# Mutating a minibinder against a Chloroflexota redoxin domain-containing protein

A tryptophan lay beside a tyrosine in a helical patch of this redoxin domain-containing protein from Chloroflexota, with phenylalanines and methionines nearby. That patch was the site for a 63-residue minibinder. Every structure and binding effect described here was computed, not measured.

Target sequence: MFPRIEGQNLEGRLFRLPSDFEGRYNVIMIAFTEMQQYEVFTWVDFLAQLRASTPEVAVYELPTVPEYGFFQRMMLDYWMRTGIPDPHTRATTITLYTDQAAFIRTLDLPHMHTMYTLLVDRDGNVLWRAAGRFDDQKGASLTARLRELAPING

Starting binder: MRMSKEERDELLKDLEEFFDEYMAKNGFDLDNFDPDDFMEQFEEDLKRKDPDLFKKYYFVFFF

The two are predicted to dock like this:
């Protein structure tokens, strides 16, 4: 289950996750290091198209970093806010300052050496997951999962 | 440029020490102030007073 955790988006809005996720289904990209932003970038075009064609889906990035002190949080928040010129991207980027080991243990993730992409509902159910950069098999797998969850299945 | 975990931890320590000295010298109330304006001024001070630390500053987290 996705844990109950608070974070602010890069516009300063507080999210109490998972309930404050805006989609019925939410694709979340979890990244732990600066190198993993390259992996996150490989997902961007696919997820933009998915969000545009699937109204019940929202997309977020969750930079997940240690429980930094007041200064380090303010420094990192400032950098991400000023380094991302698109306000929509800032609104859907929610920084988590947390015990990273506890976070990955709760999500049953094996390590922090790569990014992860999860499909999560507002109750915290993890409905689908993938590790690492985008590829067509992962995209097809996520799309197939969303079709299984569609209200008209039957 | 890749940075080792030890190098990152030391850089964070150096930045926090600079911040603590900045706060002690300026002695301001954190309530009802703009964090972005504060960080702009802090960055200018860091760049002016410790340019070597400033060059490393952007490598501590992401990017």
């Amino acid at each position: 289950m996705f844990p109950r955790i608070e974070g602010q988006n890069l516009e300063g809005r507080l999210f109490r996750l998972p309930s404050d996720f805006e989609g019925r289904y939410n694709v979340i990209m979890i990244a732990f290091t600066e190198m993993q932003q390259y992996e996150v970038f490989t997902w961007v075009d696919f997820l933009a198209q998915l969000r545009a064609s699937t109204p019940e889906v929202a997309v977020y990035e969750l930079p997940t970093v240690p429980e930094y002190g007041f200064f380090q949080r303010m420094m990192l928040d400032y950098w991400m806010r000023t380094g991302i010129p698109d306000p929509h991207t800032r609104a859907t980027t929610i920084t988590l300052y947390t015990d990273q080991a506890a976070f990955i243990r709760t999500l049953d993730l094996p390590h922090m050496h790569t990014m992860y992409t999860l499909l999560v509902d507002r109750d915290g159910n993890v409905l689908w997951r993938a590790a690492g950069r985008f590829d067509d098999q992962k995209g097809a797998s996520l799309t197939a999962r969303l079709r299984e969850l569609a209200p008209i299945n039957g | 440029m890749r940075m080792s975990k030890e190098e990152r931890d030391e850089l964070l320590k150096d930045l926090e020490e600079f911040f603590d000295e900045y706060m002690a010298k300026n002695g301001f109330d954190l309530d009802n102030f703009d964090p972005d304006d504060f960080m702009e001024q802090f960055e200018e001070d860091l760049k002016r007073k410790d340019p070597d630390l400033f060059k490393k500053y952007y490598f501590v987290f992401f990017f």

In the starting model, the binder's first helix met target Phe70, Phe71 and Gln72. Its second helix covered Phe71, Met74, Met75 and Tyr78 and formed a salt bridge to Arg81, while its third reached Met75 and Trp79. Each candidate was made from the current lead, initially the starting binder, and compared with it.

## 1. L30E

The L30E candidate's predicted affinity was about the same as that of the starting binder, which remained the lead. Leu30, in a binder loop, had rested against target Phe70, whereas glutamate found no lasting partner. That hydrophobic contact was apparently dispensable.

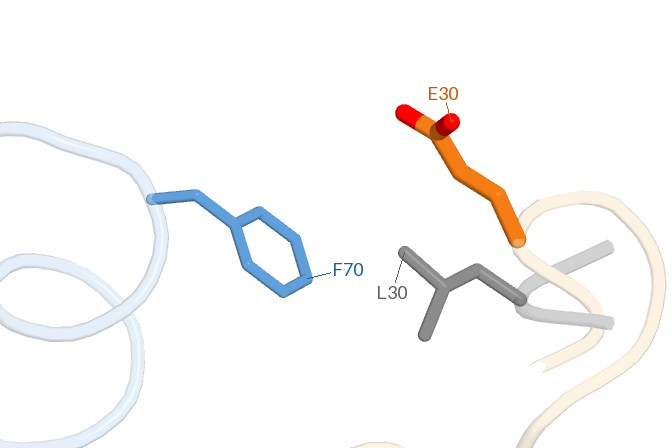
L30E near target Phe70, with the old side chain in gray, the new one in orange and target residues in blue. Here and below, any dashes link polar atoms that lie close in one sampled model; the discussion ignores those that don't recur across predictions.

## 2. F61R

F61R produced tighter predicted binding and became the current lead. Phe61, in the binder's third helix, had nestled among target Tyr68, Gln72, Met75 and Leu76. Arginine instead lay against Tyr78 and Trp79 and hydrogen-bonded to Thr82. Its long chain and polar tip probably suited this mix of rings and a hydroxyl, outweighing the loss of binder Tyr58's contact with Trp79 and binder Phe62's with Glu34.

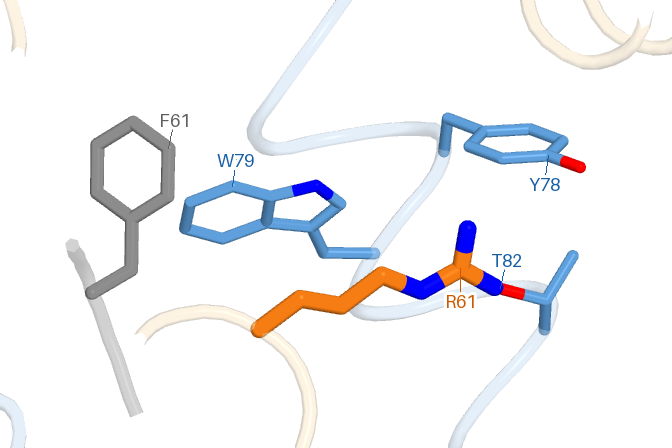
F61R with target Tyr78, Trp79 and Thr82, the old binder superimposed on the new pose.

## 3. V60L

The calculations indicated that V60L favored complex formation, and it was carried forward. In the current lead, Val60 of the third helix already touched target Trp79, and leucine kept that partner. The slightly longer side chain may have covered the indole ring more fully.

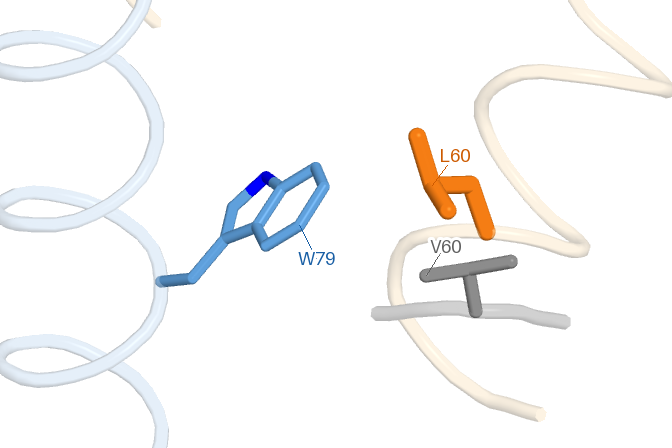
V60L beside target Trp79.

## 4. L30E/F38M/Y58I/F63N

Modelled affinity was higher for L30E/F38M/Y58I/F63N, which became the current lead. In the second helix, Met38 took over Phe38's contact with target Met74, perhaps fitting it more flexibly. Binder positions 30 and 58 had no stable target contact before or after, and Asn63 only grazed Glu34 where Phe63 had had no partner. These contacts did not explain the gain, and no single mutation could be credited.

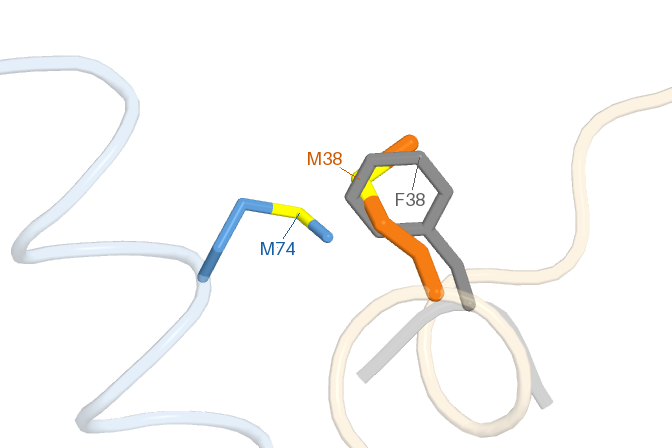
F38M beside target Met74.

## 5. L12I/D36E/E43D/R61G

L12I/D36E/E43D/R61G gave far looser predicted binding, with a shifted pose, and was dropped. Glycine at binder position 61 surrendered the contact with target Trp79 and the hydrogen bond to Thr82. Ile12 met Gln72 where leucine had met Met75, Glu36 kept the Arg81 salt bridge but left Tyr78, and Asp43 stayed marginal. Losing the arginine, with a helix-weakening glycine in its place, was a plausible cause but was not isolated.

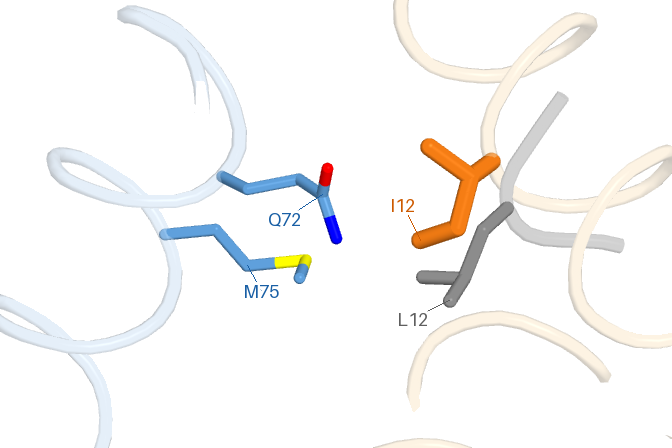
L12I with target Gln72 and Met75.

## 6. L12T/F28Q/Y57F/L60G

By calculation, L12T/F28Q/Y57F/L60G strongly disfavored complex formation and was not kept. Phe57 still lay against target Met75 and Trp79 and added Tyr78, but lacked tyrosine's hydrogen bond to Trp79, which Gly60 only brushed. Gln28 lost the loop's contact with Phe70, and Thr12 traded Met75 for Gln72. Several losses probably added up, despite a new hydrogen bond from binder Glu43 to Tyr78.

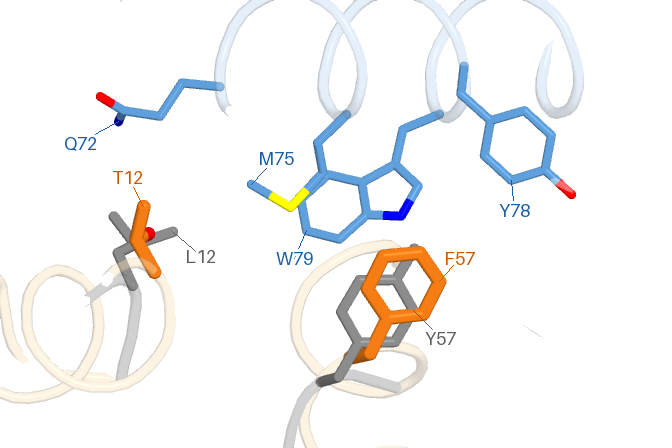
Y57F and L12T with target Gln72, Met75, Tyr78 and Trp79.

## 7. D45E

Predicted affinity was essentially unchanged by D45E, so the current lead stood. Neither acid at this second-helix position held a target contact, and the charge was preserved. Binder Phe33 picked up target Phe70 with no evident benefit.

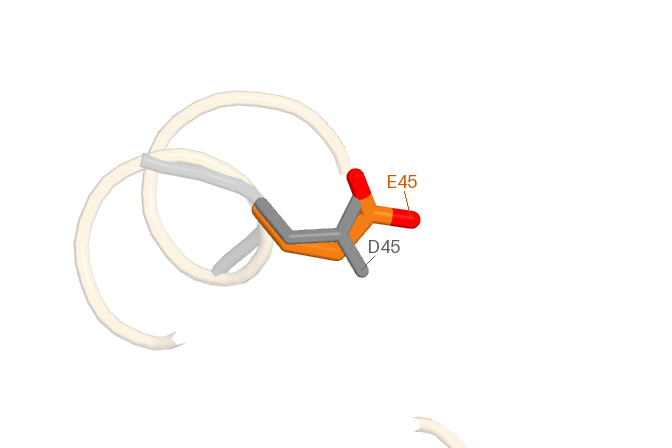
D45E, with no target residue close enough to draw.

## 8. R61F

R61F loosened binding in the model and was rejected. Phenylalanine stayed against target Trp79 but could not replace the arginine's hydrogen bond to Thr82. Together with the second candidate, this reversal suggested that binder position 61 benefited from a polar tip as well as from covering the ring.

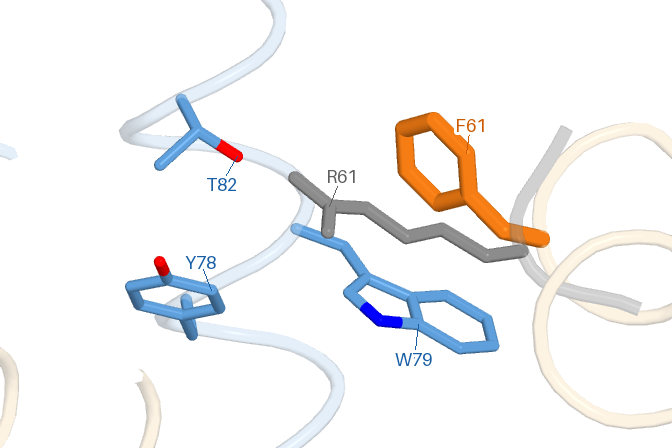
R61F with target Tyr78, Trp79 and Thr82.

## 9. E43R

The calculations indicated that E43R disfavored the complex, and it was set aside. Glu43, in the second helix, had only skimmed target Tyr78 and Trp79, and arginine made no lasting contact. So small a loss hardly explained the result, especially as contacts appeared elsewhere. A positive charge may have been unwelcome in the region of binder Arg61 and target Arg81.

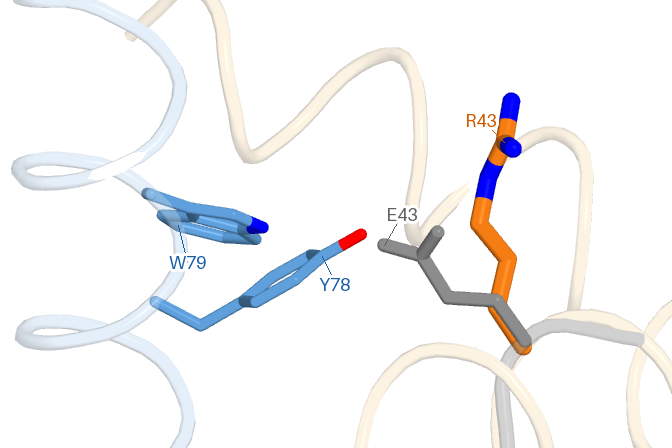
E43R near target Tyr78 and Trp79.

## 10. P35V/F42W/Y57H/R61K

Expected affinity was far lower for P35V/F42W/Y57H/R61K, leaving the current lead in place. Lys61 touched target Trp79 and Thr82 without the hydrogen bond, while His57 kept its bond to Trp79 but lost Met75. The bulkier Trp42 met Met75 instead of Phe71, and Val35 held Met74 more loosely than proline had. Binder Phe28, Phe33 and Asp36 also lost contacts, suggesting a broad disturbance that could not be assigned to one mutation.

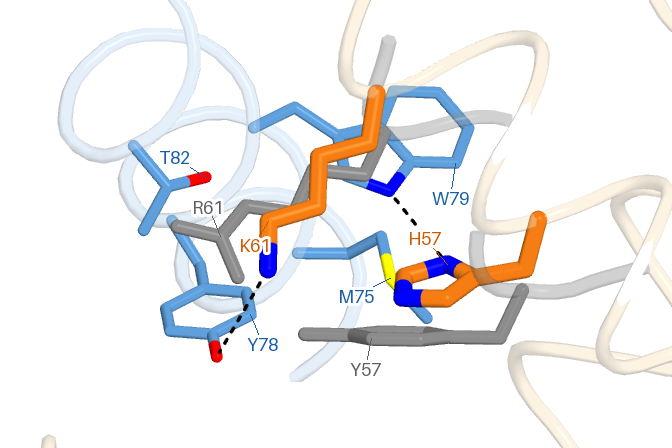
R61K and Y57H with target Met75, Tyr78, Trp79 and Thr82, the old binder superimposed on the new pose.

## 11. E40R

E40R produced roughly equivalent predicted binding and was not adopted. Glu40, in the second helix, had leaned on target Tyr78, which arginine only grazed. The tolerated charge reversal implied that this contact contributed little.

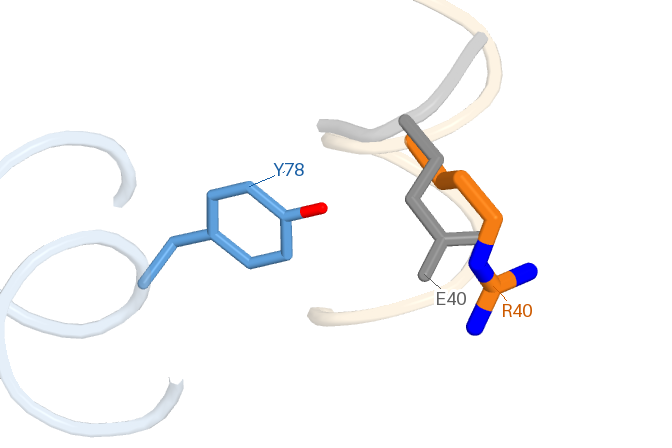
E40R beside target Tyr78.

## 12. K55A

K55A was computed to be about neutral toward complex formation, and the current lead stayed. Neither lysine nor alanine at this third-helix position engaged the target, so trimming the side chain presumably cost the interface nothing.

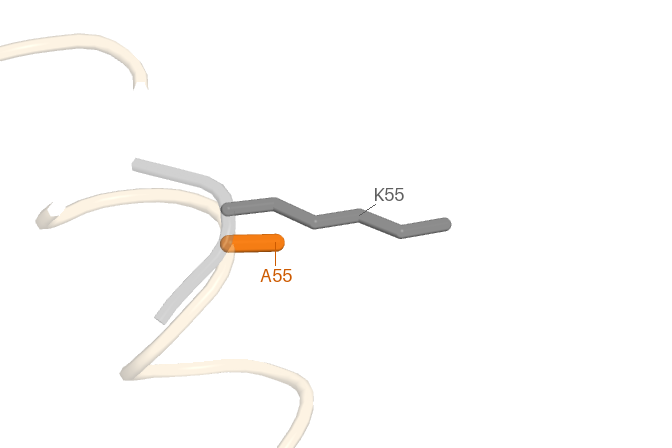
K55A, with no target residue near enough to show.

## 13. E16Q

The E16Q candidate's modelled affinity was similar to that of the current lead, which was retained. Glutamine lay against target Phe71 as glutamate had, suggesting that this first-helix contact did not need a charge. Other binder contacts rearranged around Phe70, Met74 and Met75 without a clear net effect.

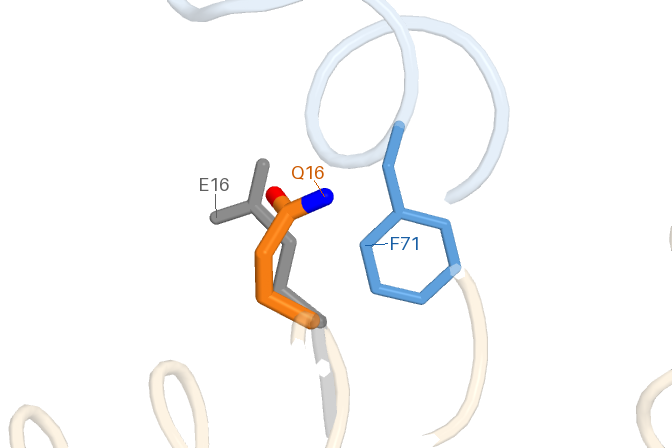
E16Q beside target Phe71.

## 14. R61L

R61L gave looser predicted binding and was discarded. Like phenylalanine, leucine preserved the contact with target Trp79 but had no side-chain donor for Thr82. New contacts from binder Glu30, Phe33 and Met38 to Phe70 did not compensate, which strengthened the case that the hydrogen bond mattered.

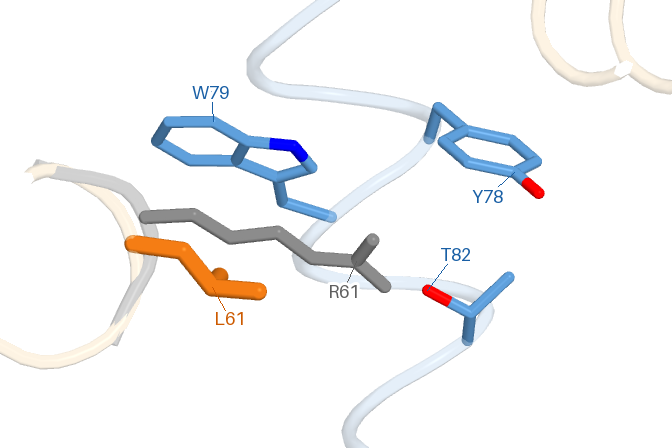
R61L with target Tyr78, Trp79 and Thr82.

## 15. L15A/F18L/E40R/R61L

In the calculations, L15A/F18L/E40R/R61L disfavored complex formation and was not carried forward. The pose shifted, and binder Leu61 left target Trp79 and Thr82 for Tyr68, Gln72 and Met75, with a backbone hydrogen bond to Tyr68. Ala15 still met Phe71, Arg40 met Tyr78 and position 18 remained out of contact, but binder Phe19 and Phe28 lost Phe70. R61L had been unfavorable alone, so it probably contributed here.

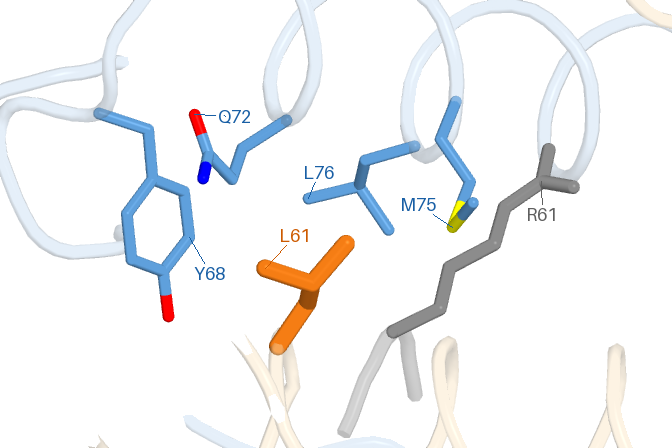
R61L with target Tyr68, Gln72, Met75 and Leu76, the old binder superimposed on the new pose.

## 16. L12F/L15M/F33Y/D36H

Predicted affinity was lower for L12F/L15M/F33Y/D36H, and the current lead was kept. Binder Phe12 and Met15 retained target Met75 and Phe71 respectively, and Tyr33 added Phe70 to its Met74 contact. His36 hydrogen-bonded to Arg81 but gave up aspartate's salt bridge and its contact with Tyr78. The missing charge pair was a possible cause, although binder Phe28 and Glu40 also lost their partners.

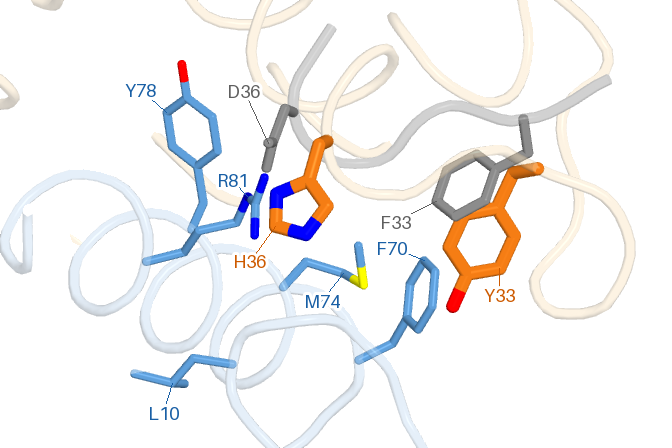
D36H and F33Y with target Leu10, Phe70, Met74, Tyr78 and Arg81.

## The final design and what the predictions favored

The best design was the fourth candidate, carrying L30E/F38M/Y58I/V60L/F61R/F63N. It was predicted to bind far better than the starting binder, with a confidently modelled interface.

Final binder: MRMSKEERDELLKDLEEFFDEYMAKNGFDEDNFDPDDMMEQFEEDLKRKDPDLFKKYIFLRFN

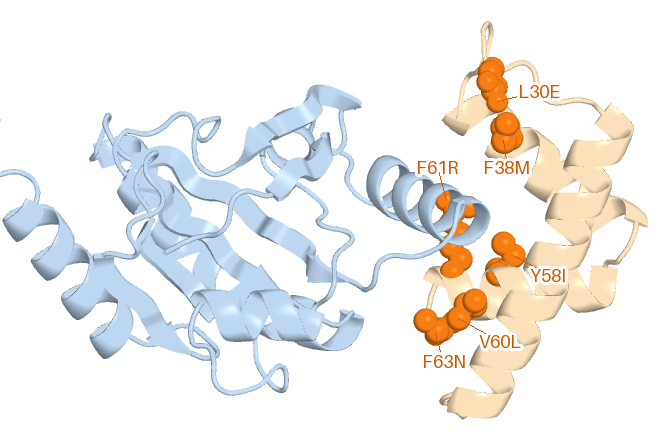
The final complex, with the target in pale blue, the binder in pale orange and side chains that differ from the start as orange spheres.

The clearest predicted preferences centered on target Trp79. Arginine at binder position 61, lying on the ring and hydrogen-bonding to Thr82, outperformed phenylalanine and leucine, and leucine at 60 outperformed valine. Binder Tyr57 supplied both a hydrogen bond to Trp79 and contact with Met75, although it was never changed alone.

Elsewhere, the favored model covered the target with mostly nonpolar side chains: binder Leu15, Phe19, Phe28 and Phe42 over Phe70 and Phe71, and Leu12, Phe33, Pro35, Met38 and Met39 over Met74, Met75 and Tyr78. Binder Asp36 paired with Arg81, so an acid there looked worth keeping. Positions 16, 30, 40, 45 and 55 tolerated the substitutions tried.

The predictions argued against a purely hydrophobic residue at 61 and against arginine at 43. Less directly, they disfavored glycine at 60 or 61 and combinations that stripped contacts from several parts of the patch at once.